Q: What chemical problem does this site pose on the target, a circadian clock KaiB family protein from an unclassified Mesorhizobium?

A: A helix and a neighbouring strand mix exposed hydrophobic side chains with charged ones, so a binder must cover the former without stranding the latter. All structures and outcomes here are computed estimates, and none has been measured.

Q: The target sequence is: MTRKLRADAPVRLRLYVAGDSPAMQTALECRHMILQRLGSRIEIEVIDILEDRHAARSAGILAAPTLSDDTQSPPRRLVGYLGAPEDVLGHFDLLGIGATS

The starting binder, a nanobody numbered sequentially along its chain, is: QVQLQESGGGLVQPGGSLRLSCAASGTRRFRLLMGWYRQAPGKERELVASILLSGRTVYAESVEGRFTISRDNVKNTLYLQMNSLKPEDTAMYYCRDEIRNSWGQGTQVTVSS

Folding the sequences together gives this model.
């Protein structure tokens, strides 16, 4: 089910990262491409779990990179490889946004 | 809490250059994830450049090859070098600390003949 998106109420995701391995760099590049594509209709907060251990513990994050929609119960998450923006958007039911038929 | 202040905007002719600066205070760890965004009148704010934790840079397609993001960790300053400016680059430009979710107040760039 595709979310109804509004610029004044964007979809909010969290990207949990640790260090700067190739996997983290790939995830951050993917985030950049998604933000460019969807504009103000999406926010992807970056949480460095090495700096903010309370946020990681509170969310139950055990691995990085993890992209998460923490507004759902249970949270919808994608762990590990985050290098294909289309696959990431599909996982979160966001593929219909920014495109017309 | 980090505080960000942009400067370096102004009026410039097409083909010209500007360098934007973003001075950060309130942190000793400025080498964090930072980005430059812009918002033109009547348009959504868009991400134009990011500098990653590793120092690697990523750009929006519309500015790649013309804009360069960089940072100076000694001065706690983020830069955006803008070359070959076009009227379409006219916007308010903001820097952002992506981890602390902090924004500057913006600096206006106007590209007009």
């Amino acid at each position: 089910m595709t979310r109804k998106l509004r610029a004044d109420a964007p979809v909010r995701l969290r990207l949990y990262v640790a260090g700067d391995s190739p996997a983290m760099q790939t995830a951050l590049e993917c985030r950049h491409m998604i933000l460019q594509r969807l504009g103000s209709r999406i926010e992807i907060e970056v949480i460095d779990i090495l700096e903010d251990r309370h946020a990681a513990r509170s969310a139950g994050i055990l691995a990085a990179p993890t992209l998460s929609d923490d507004t759902q119960s249970p949270p919808r998450r994608l762990v590990g490889y985050l290098g294909a923006p289309e696959d990431v958007l599909g996982h979160f039911d966001l593929l219909g946004i920014g495109a017309t038929s | 809490q980090v505080q960000l202040q942009e400067s370096g905007g102004g009026l410039v002719q097409p083909g010209g250059s500007l360098r934007l600066s973003c001075a950060a205070s309130g942190t000793r760890r400025f080498r964090l994830l930072m980005g430059w965004y812009r918002q033109a009148p009547g348009k959504e704010r868009e991400l134009v450049a990011s500098i990653l934790l590793s120092g690697r840079t990523v750009y929006a397609e519309s500015v790649e090859g013309r804009f360069t993001i960089s940072r100076d960790n000694v001065k706690n300053t983020l830069y955006l070098q803008m070359n070959s400016l076009k009227p379409e680059d006219t916007a308010m430009y903001y820097c952002r600390d992506e981890i602390r979710n902090s924004w500057g107040q913006g600096t206006q760039v106007t590209v007009s003949s």

Take the binder mutations L33V and R96G. L33, in CDR1, rests on target V46, while R96, in CDR3, pairs with target E43 but lies near the like-charged target R31. Does this variant strengthen binding?

A: No, predicted binding gets much weaker, and no reliable pose emerges. Shortening both side chains may sacrifice hydrophobic cover and a salt bridge.

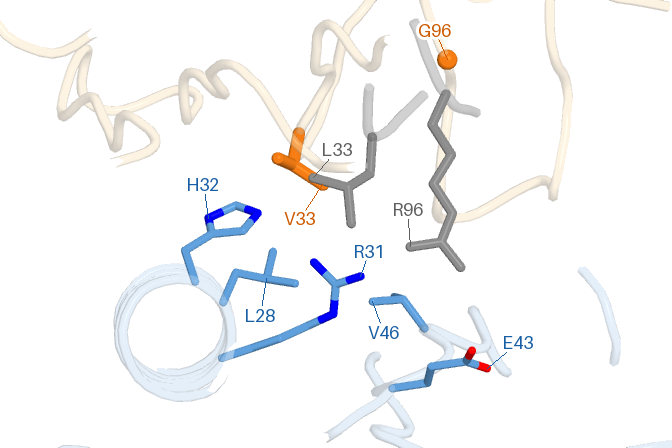
L33V and R96G near target R31, E43 and V46, with old side chains gray, new ones orange and target residues blue. Each close-up shows one of several predicted models, with close polar atoms joined by dashes; the discussion ignores those that don't recur across predictions.

Q: V58, in CDR2, lies against target E29 and H32, and I99, in CDR3, grazes target V46, D48 and E51. Tell me what V58H with I99K does to affinity.

A: It sharply lowers predicted affinity, leaving the pose uncertain. Both mutations put polar groups where hydrocarbon was, and either could be responsible.

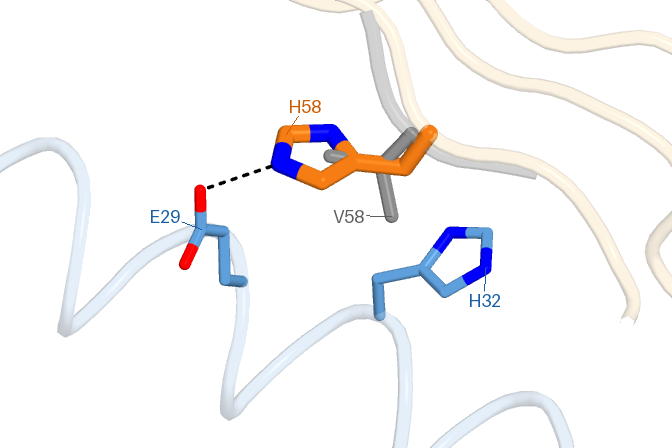
V58H beside target E29 and H32.

Q: Binder L32, in CDR1, only brushes target E51. In which direction does L32H push binding?

A: Nowhere; predicted binding stays about level. The histidine also just brushes target E51, so this position probably contributes little in this pose.

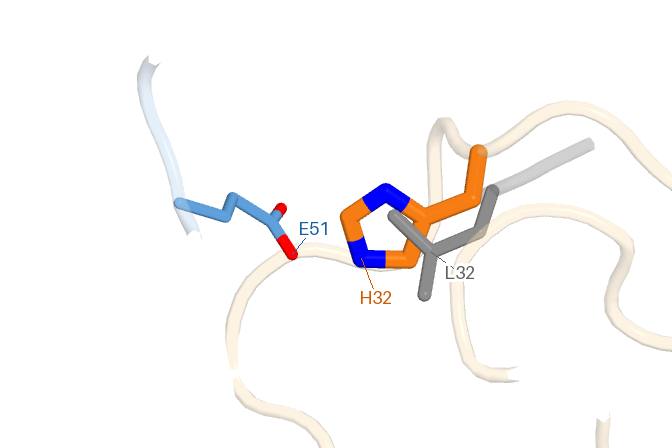
L32H beside target E51.

Q: Binder L33 covers target V46, and R56, in CDR2, hydrogen-bonds to target Q25 and pairs with target E29. Does L33Q with R56A render the binder less effective?

A: Yes, far less effective in the prediction, with no dependable placement. Glutamine may suit the hydrophobic valine poorly, and alanine can make neither of arginine's polar bonds.

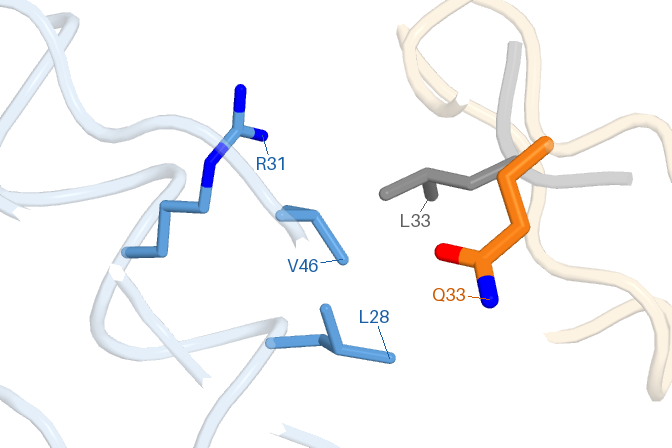
L33Q, laid onto the earlier pose, near target L28, R31 and V46.

Q: Characterise the outcome of L33F with E98D, which replaces that same leucine and a CDR3 glutamate paired with target R31.

A: Severely impaired predicted binding, without a settled pose. The ring may crowd the site, or the shorter aspartate may fall short of the arginine.

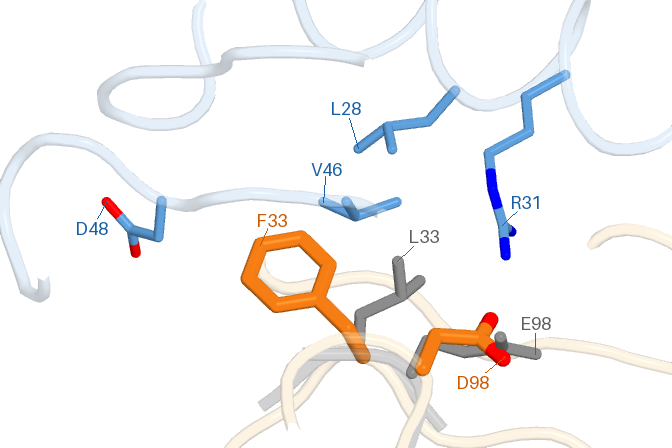
E98D and L33F, laid onto the earlier pose, near target R31 and V46.

Q: Binder S50, in CDR2, hydrogen-bonds to target H32. Does S50W, together with L33W over target V46, strengthen binding?

A: No, it is expected to weaken greatly, and no convincing complex forms. Two tryptophans plausibly need more room than the interface offers.

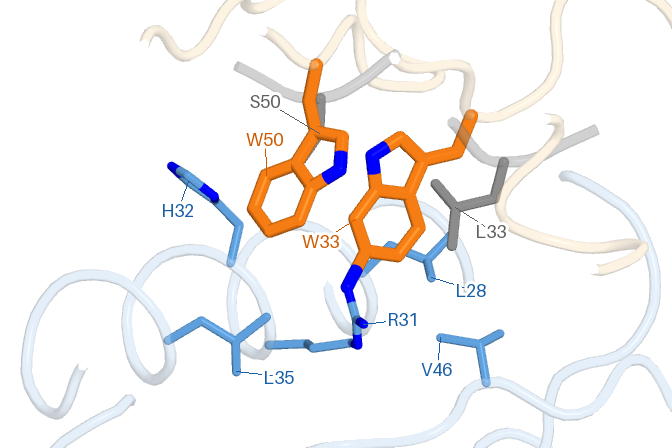
L33W and S50W near target H32, L35 and V46.

Q: Tell me what L33R with R96W does to affinity, given that the old residues meet target V46 and E43 respectively.

A: It lowers computed affinity steeply, and the placement is unreliable. Moving a positive charge to position 33 may bury it near target R31, while tryptophan cannot keep the salt bridge.

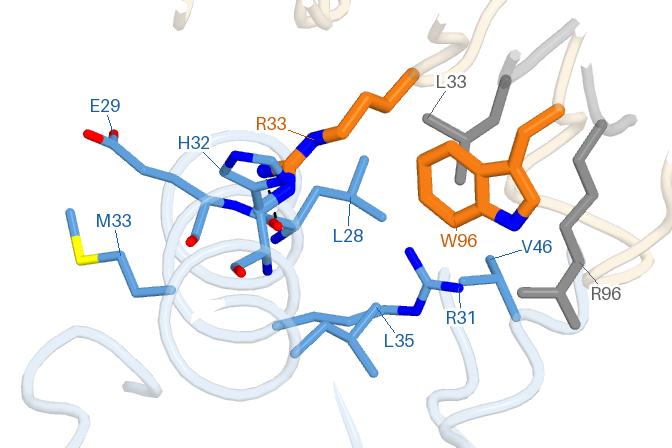
L33R and R96W near target L28, R31 and V46.

Q: Binder L53, in CDR2, skims target V17, G19 and D48, and I99 skims target V46, D48 and E51. Which way does L53I with I99M push binding?

A: Neither way appreciably, by prediction. M99 settles onto target V46 and D48, but I53 makes no lasting contact and binder R56 loses its bond to target Q25. The gains and losses may cancel.

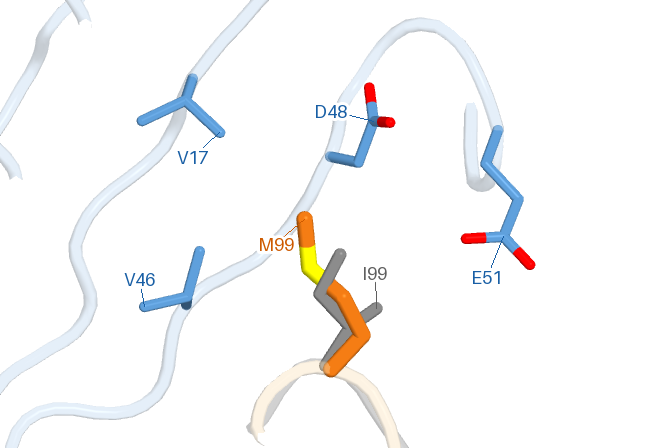
I99M near target V46, D48 and E51.

Q: Does V58L alone, at the position touching target E29 and H32, make the binder less effective?

A: No, it is predicted to be more effective, and it becomes the baseline. Leucine keeps those partners, and its extra carbon probably fills the space better. Binder R31 now rests on target E51 and binder L32 on target L28, although R56 releases target Q25.

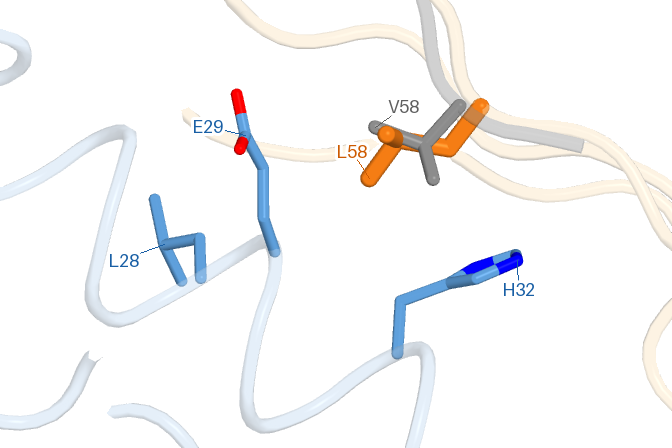
V58L near target L28, E29 and H32.

Q: In this baseline, binder S54 hydrogen-bonds to target D20, and R56 pairs with target E29. Characterise the outcome of S54K with R56Y.

A: Impaired predicted binding. The pose shifts, putting K54 on target Q25 and Y56 on target H32, while framework residue L47 leaves target H32 and L35. The new contacts apparently fail to repay the lost ones.

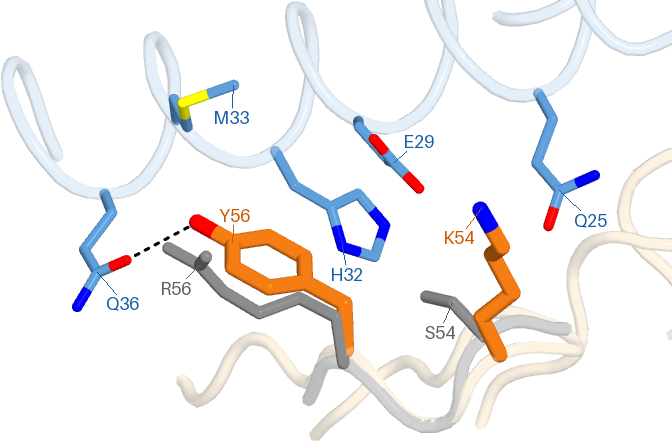
R56Y and S54K near target Q25, E29 and H32, with the old binder laid onto the new pose.

Q: In CDR2, L52 sits on target Q25 and L28, and Y59 scarcely reaches target H32. Does L52H with Y59I strengthen binding?

A: No, modelled binding gets far weaker, with no trustworthy pose. Histidine may cover the target's leucine poorly, though Y59I could also matter.

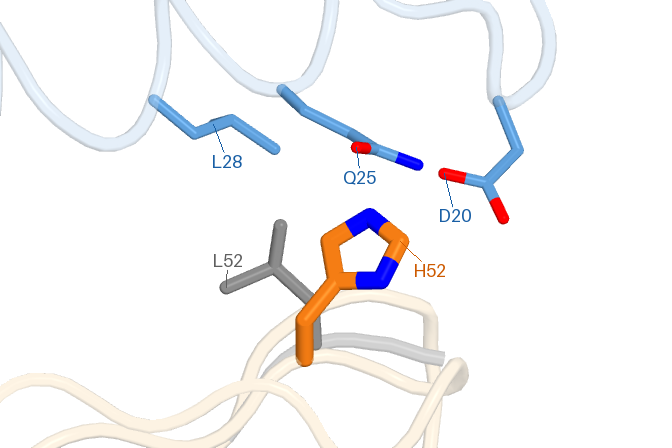
L52H near target D20, Q25 and L28.

Q: Binder L32 now contacts target D20 and L28, L52 contacts target Q25 and L28, and N101, in CDR3, has no stable partner. What do L32F, L52I and N101G together do to affinity?

A: They lower predicted affinity greatly. F32 reaches target V17, G19 and L28, I52 keeps only target Q25, and G101 stays unengaged. These contacts do not explain so large a drop.

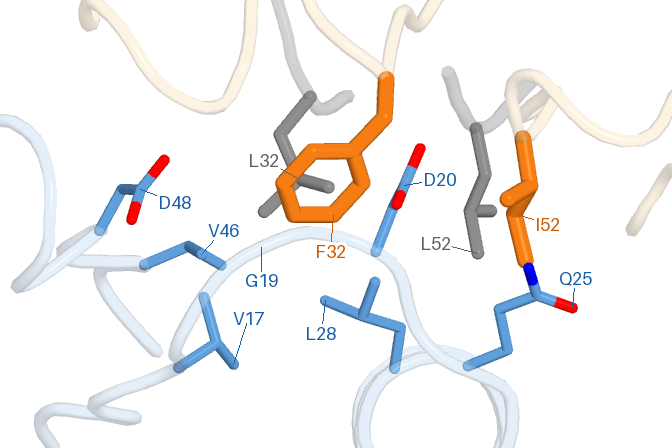
L32F and L52I near target V17, G19, Q25 and L28.

Q: Binder L52 meets target Q25 and L28, S54 bonds to target D20, and L58 meets target E29 and H32. Where do L52Y, S54T and L58Y push binding?

A: Far downward in the prediction, and the pose is unresolved. Two tyrosines may be too bulky against the helix.

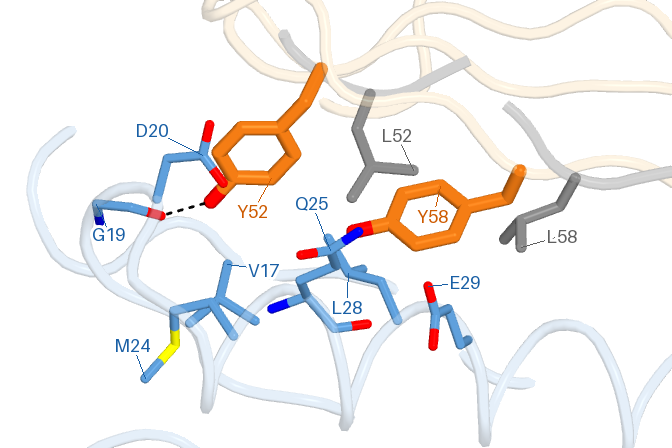
L52Y and L58Y near target Q25, L28 and E29.

Q: Binder L52 lies on target Q25 and L28, and I99 now lies on target V46. Does L52I with I99L render the binder less effective?

A: No, more effective by prediction, so this is the new baseline. In a shifted pose, I52 extends to target E29 and H32, and L99 keeps target V46. Binder R31 trades target E51 for a salt bridge with D20 and a bond to G19's backbone, while binder L47 leaves the helix. Altered branching may improve the fit, but neither mutation is tested alone.

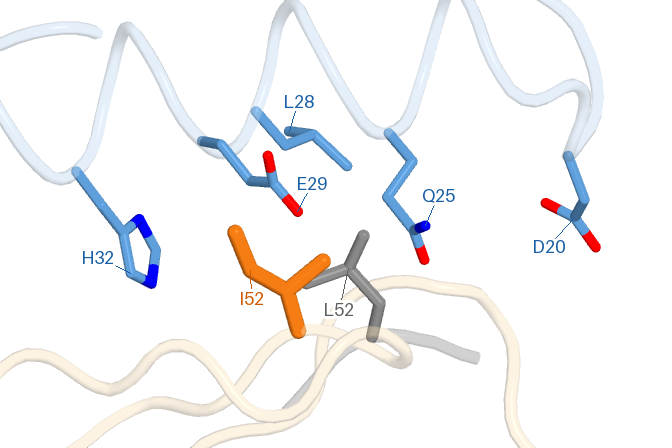
L52I near target Q25, L28, E29 and H32.

Q: Binder L53 grazes target Q25, and N101 has no persistent contact. Characterise the outcome of L53G with N101G.

A: Heavily impaired predicted binding, with no clear pose. So little contact is at stake that the cause is uncertain, though glycines may loosen the loops.

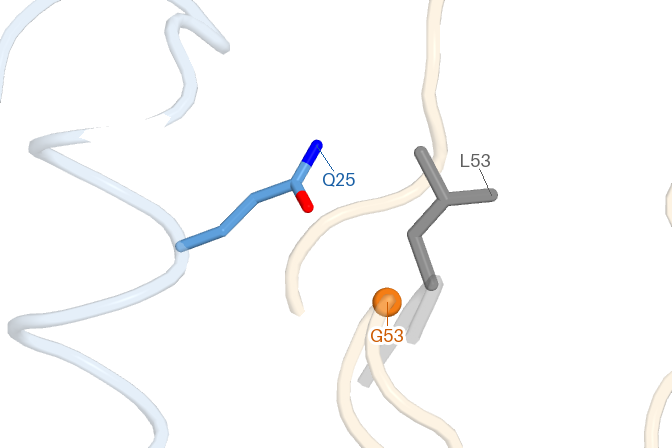
L53G beside target Q25.

Q: Binder L32 now nestles against target D20, M24, Q25 and L28. Does L32F alone strengthen binding?

A: No, computed binding gets much weaker. The pose moves, F32 lands on target D48 and E51, and binder R31 loses target G19 and D20, although L47 regains the helix. The ring seemingly cannot take leucine's place in this baseline.

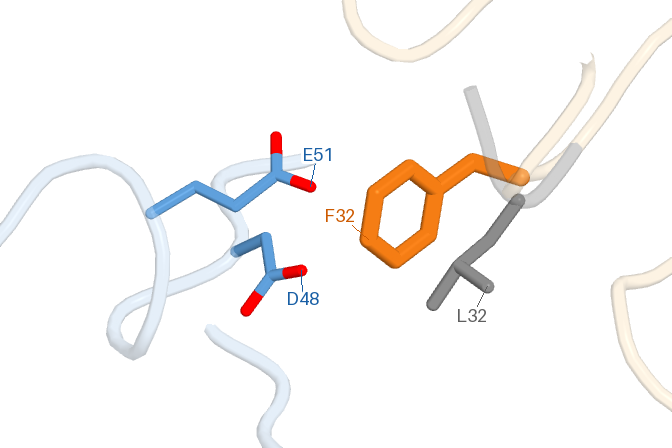
L32F near target D48 and E51, with the old binder laid onto the new pose.

Q: Tell me what L32F, L53G and G55S together do to affinity. L32 has those same partners, L53 skims target Q25, and G55, in CDR2, has no regular contact.

A: They raise predicted affinity, and all three enter the baseline. The pose shifts, and F32 lies on target G19, D20, L28 and D48, while G53 brushes target D20 and S55 stays unengaged. Binder L33 meets target V46, L47 meets target H32, and E44 bonds to target S40, though binder R31 loses target G19 and D20. Since L32F alone fares badly, the CDR2 mutations presumably help accommodate the ring, perhaps by freeing space or reshaping the loop.

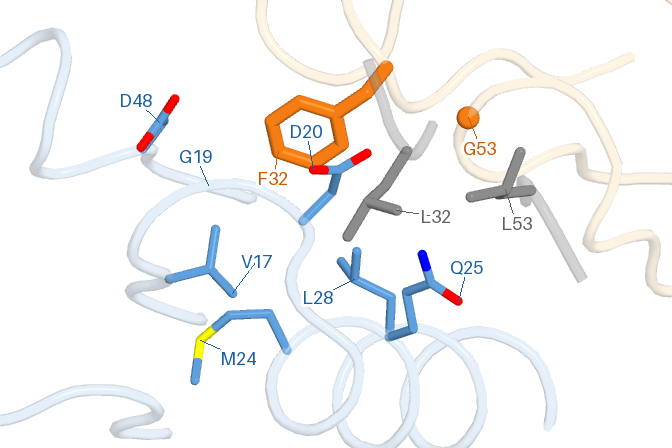
L32F and L53G near target G19, D20, L28 and D48.

Q: Binder L33 covers target V46, R56 pairs with target E29, and L58 touches target E29 and H32. In which direction do L33F, R56Y and L58Y push binding?

A: Steeply downward, as modelled. The binder shifts, with F33 on target L28, Y58 on target Q36, and Y56 touching target E29 without a salt bridge. The added rings probably force it out of position.

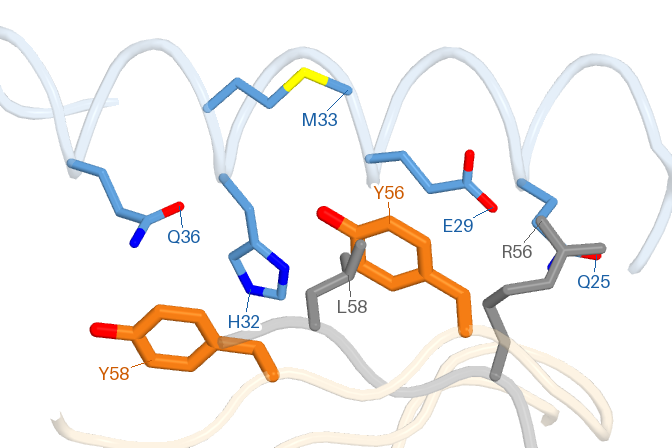
R56Y and L58Y near target E29, H32 and Q36, among other helix residues.

Q: Which design is best overall?

A: The one carrying L32F, L52I, L53G, G55S, V58L and I99L. It has a confidently modelled interface and is predicted to bind far better than the start.

Its sequence is: QVQLQESGGGLVQPGGSLRLSCAASGTRRFRFLMGWYRQAPGKERELVASIIGSSRTLYAESVEGRFTISRDNVKNTLYLQMNSLKPEDTAMYYCRDELRNSWGQGTQVTVSS

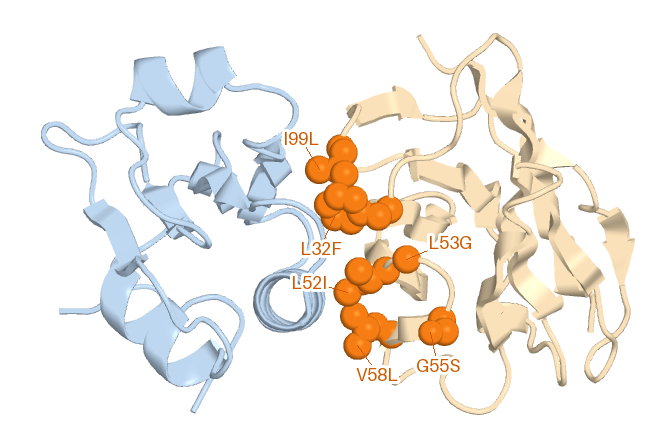
The final complex, with the target pale blue, the binder pale orange and side chains that differ from the start as orange spheres.

Q: What does this target want from a binder?

A: The predictions favor medium-sized aliphatic side chains: binder L47, I52 and L58 along the helix bearing target L28, H32 and L35, and binder L33 and L99 over target V46. Only V58L shows a gain on its own. Phenylalanine at binder position 32 is favored only alongside G53 and S55.

Polar partners complete the modelled interface. Binder R31 pairs with target D48 and E51, R56 with target E29, and E98 with target R31, while binder S50 and E44 hydrogen-bond to target H32 and S40 respectively.

The predictions argue against replacing binder L33 or R56, and against bulky or polar rings at positions 50, 52 and 58. Those mutations always come with others, so their individual costs remain uncertain.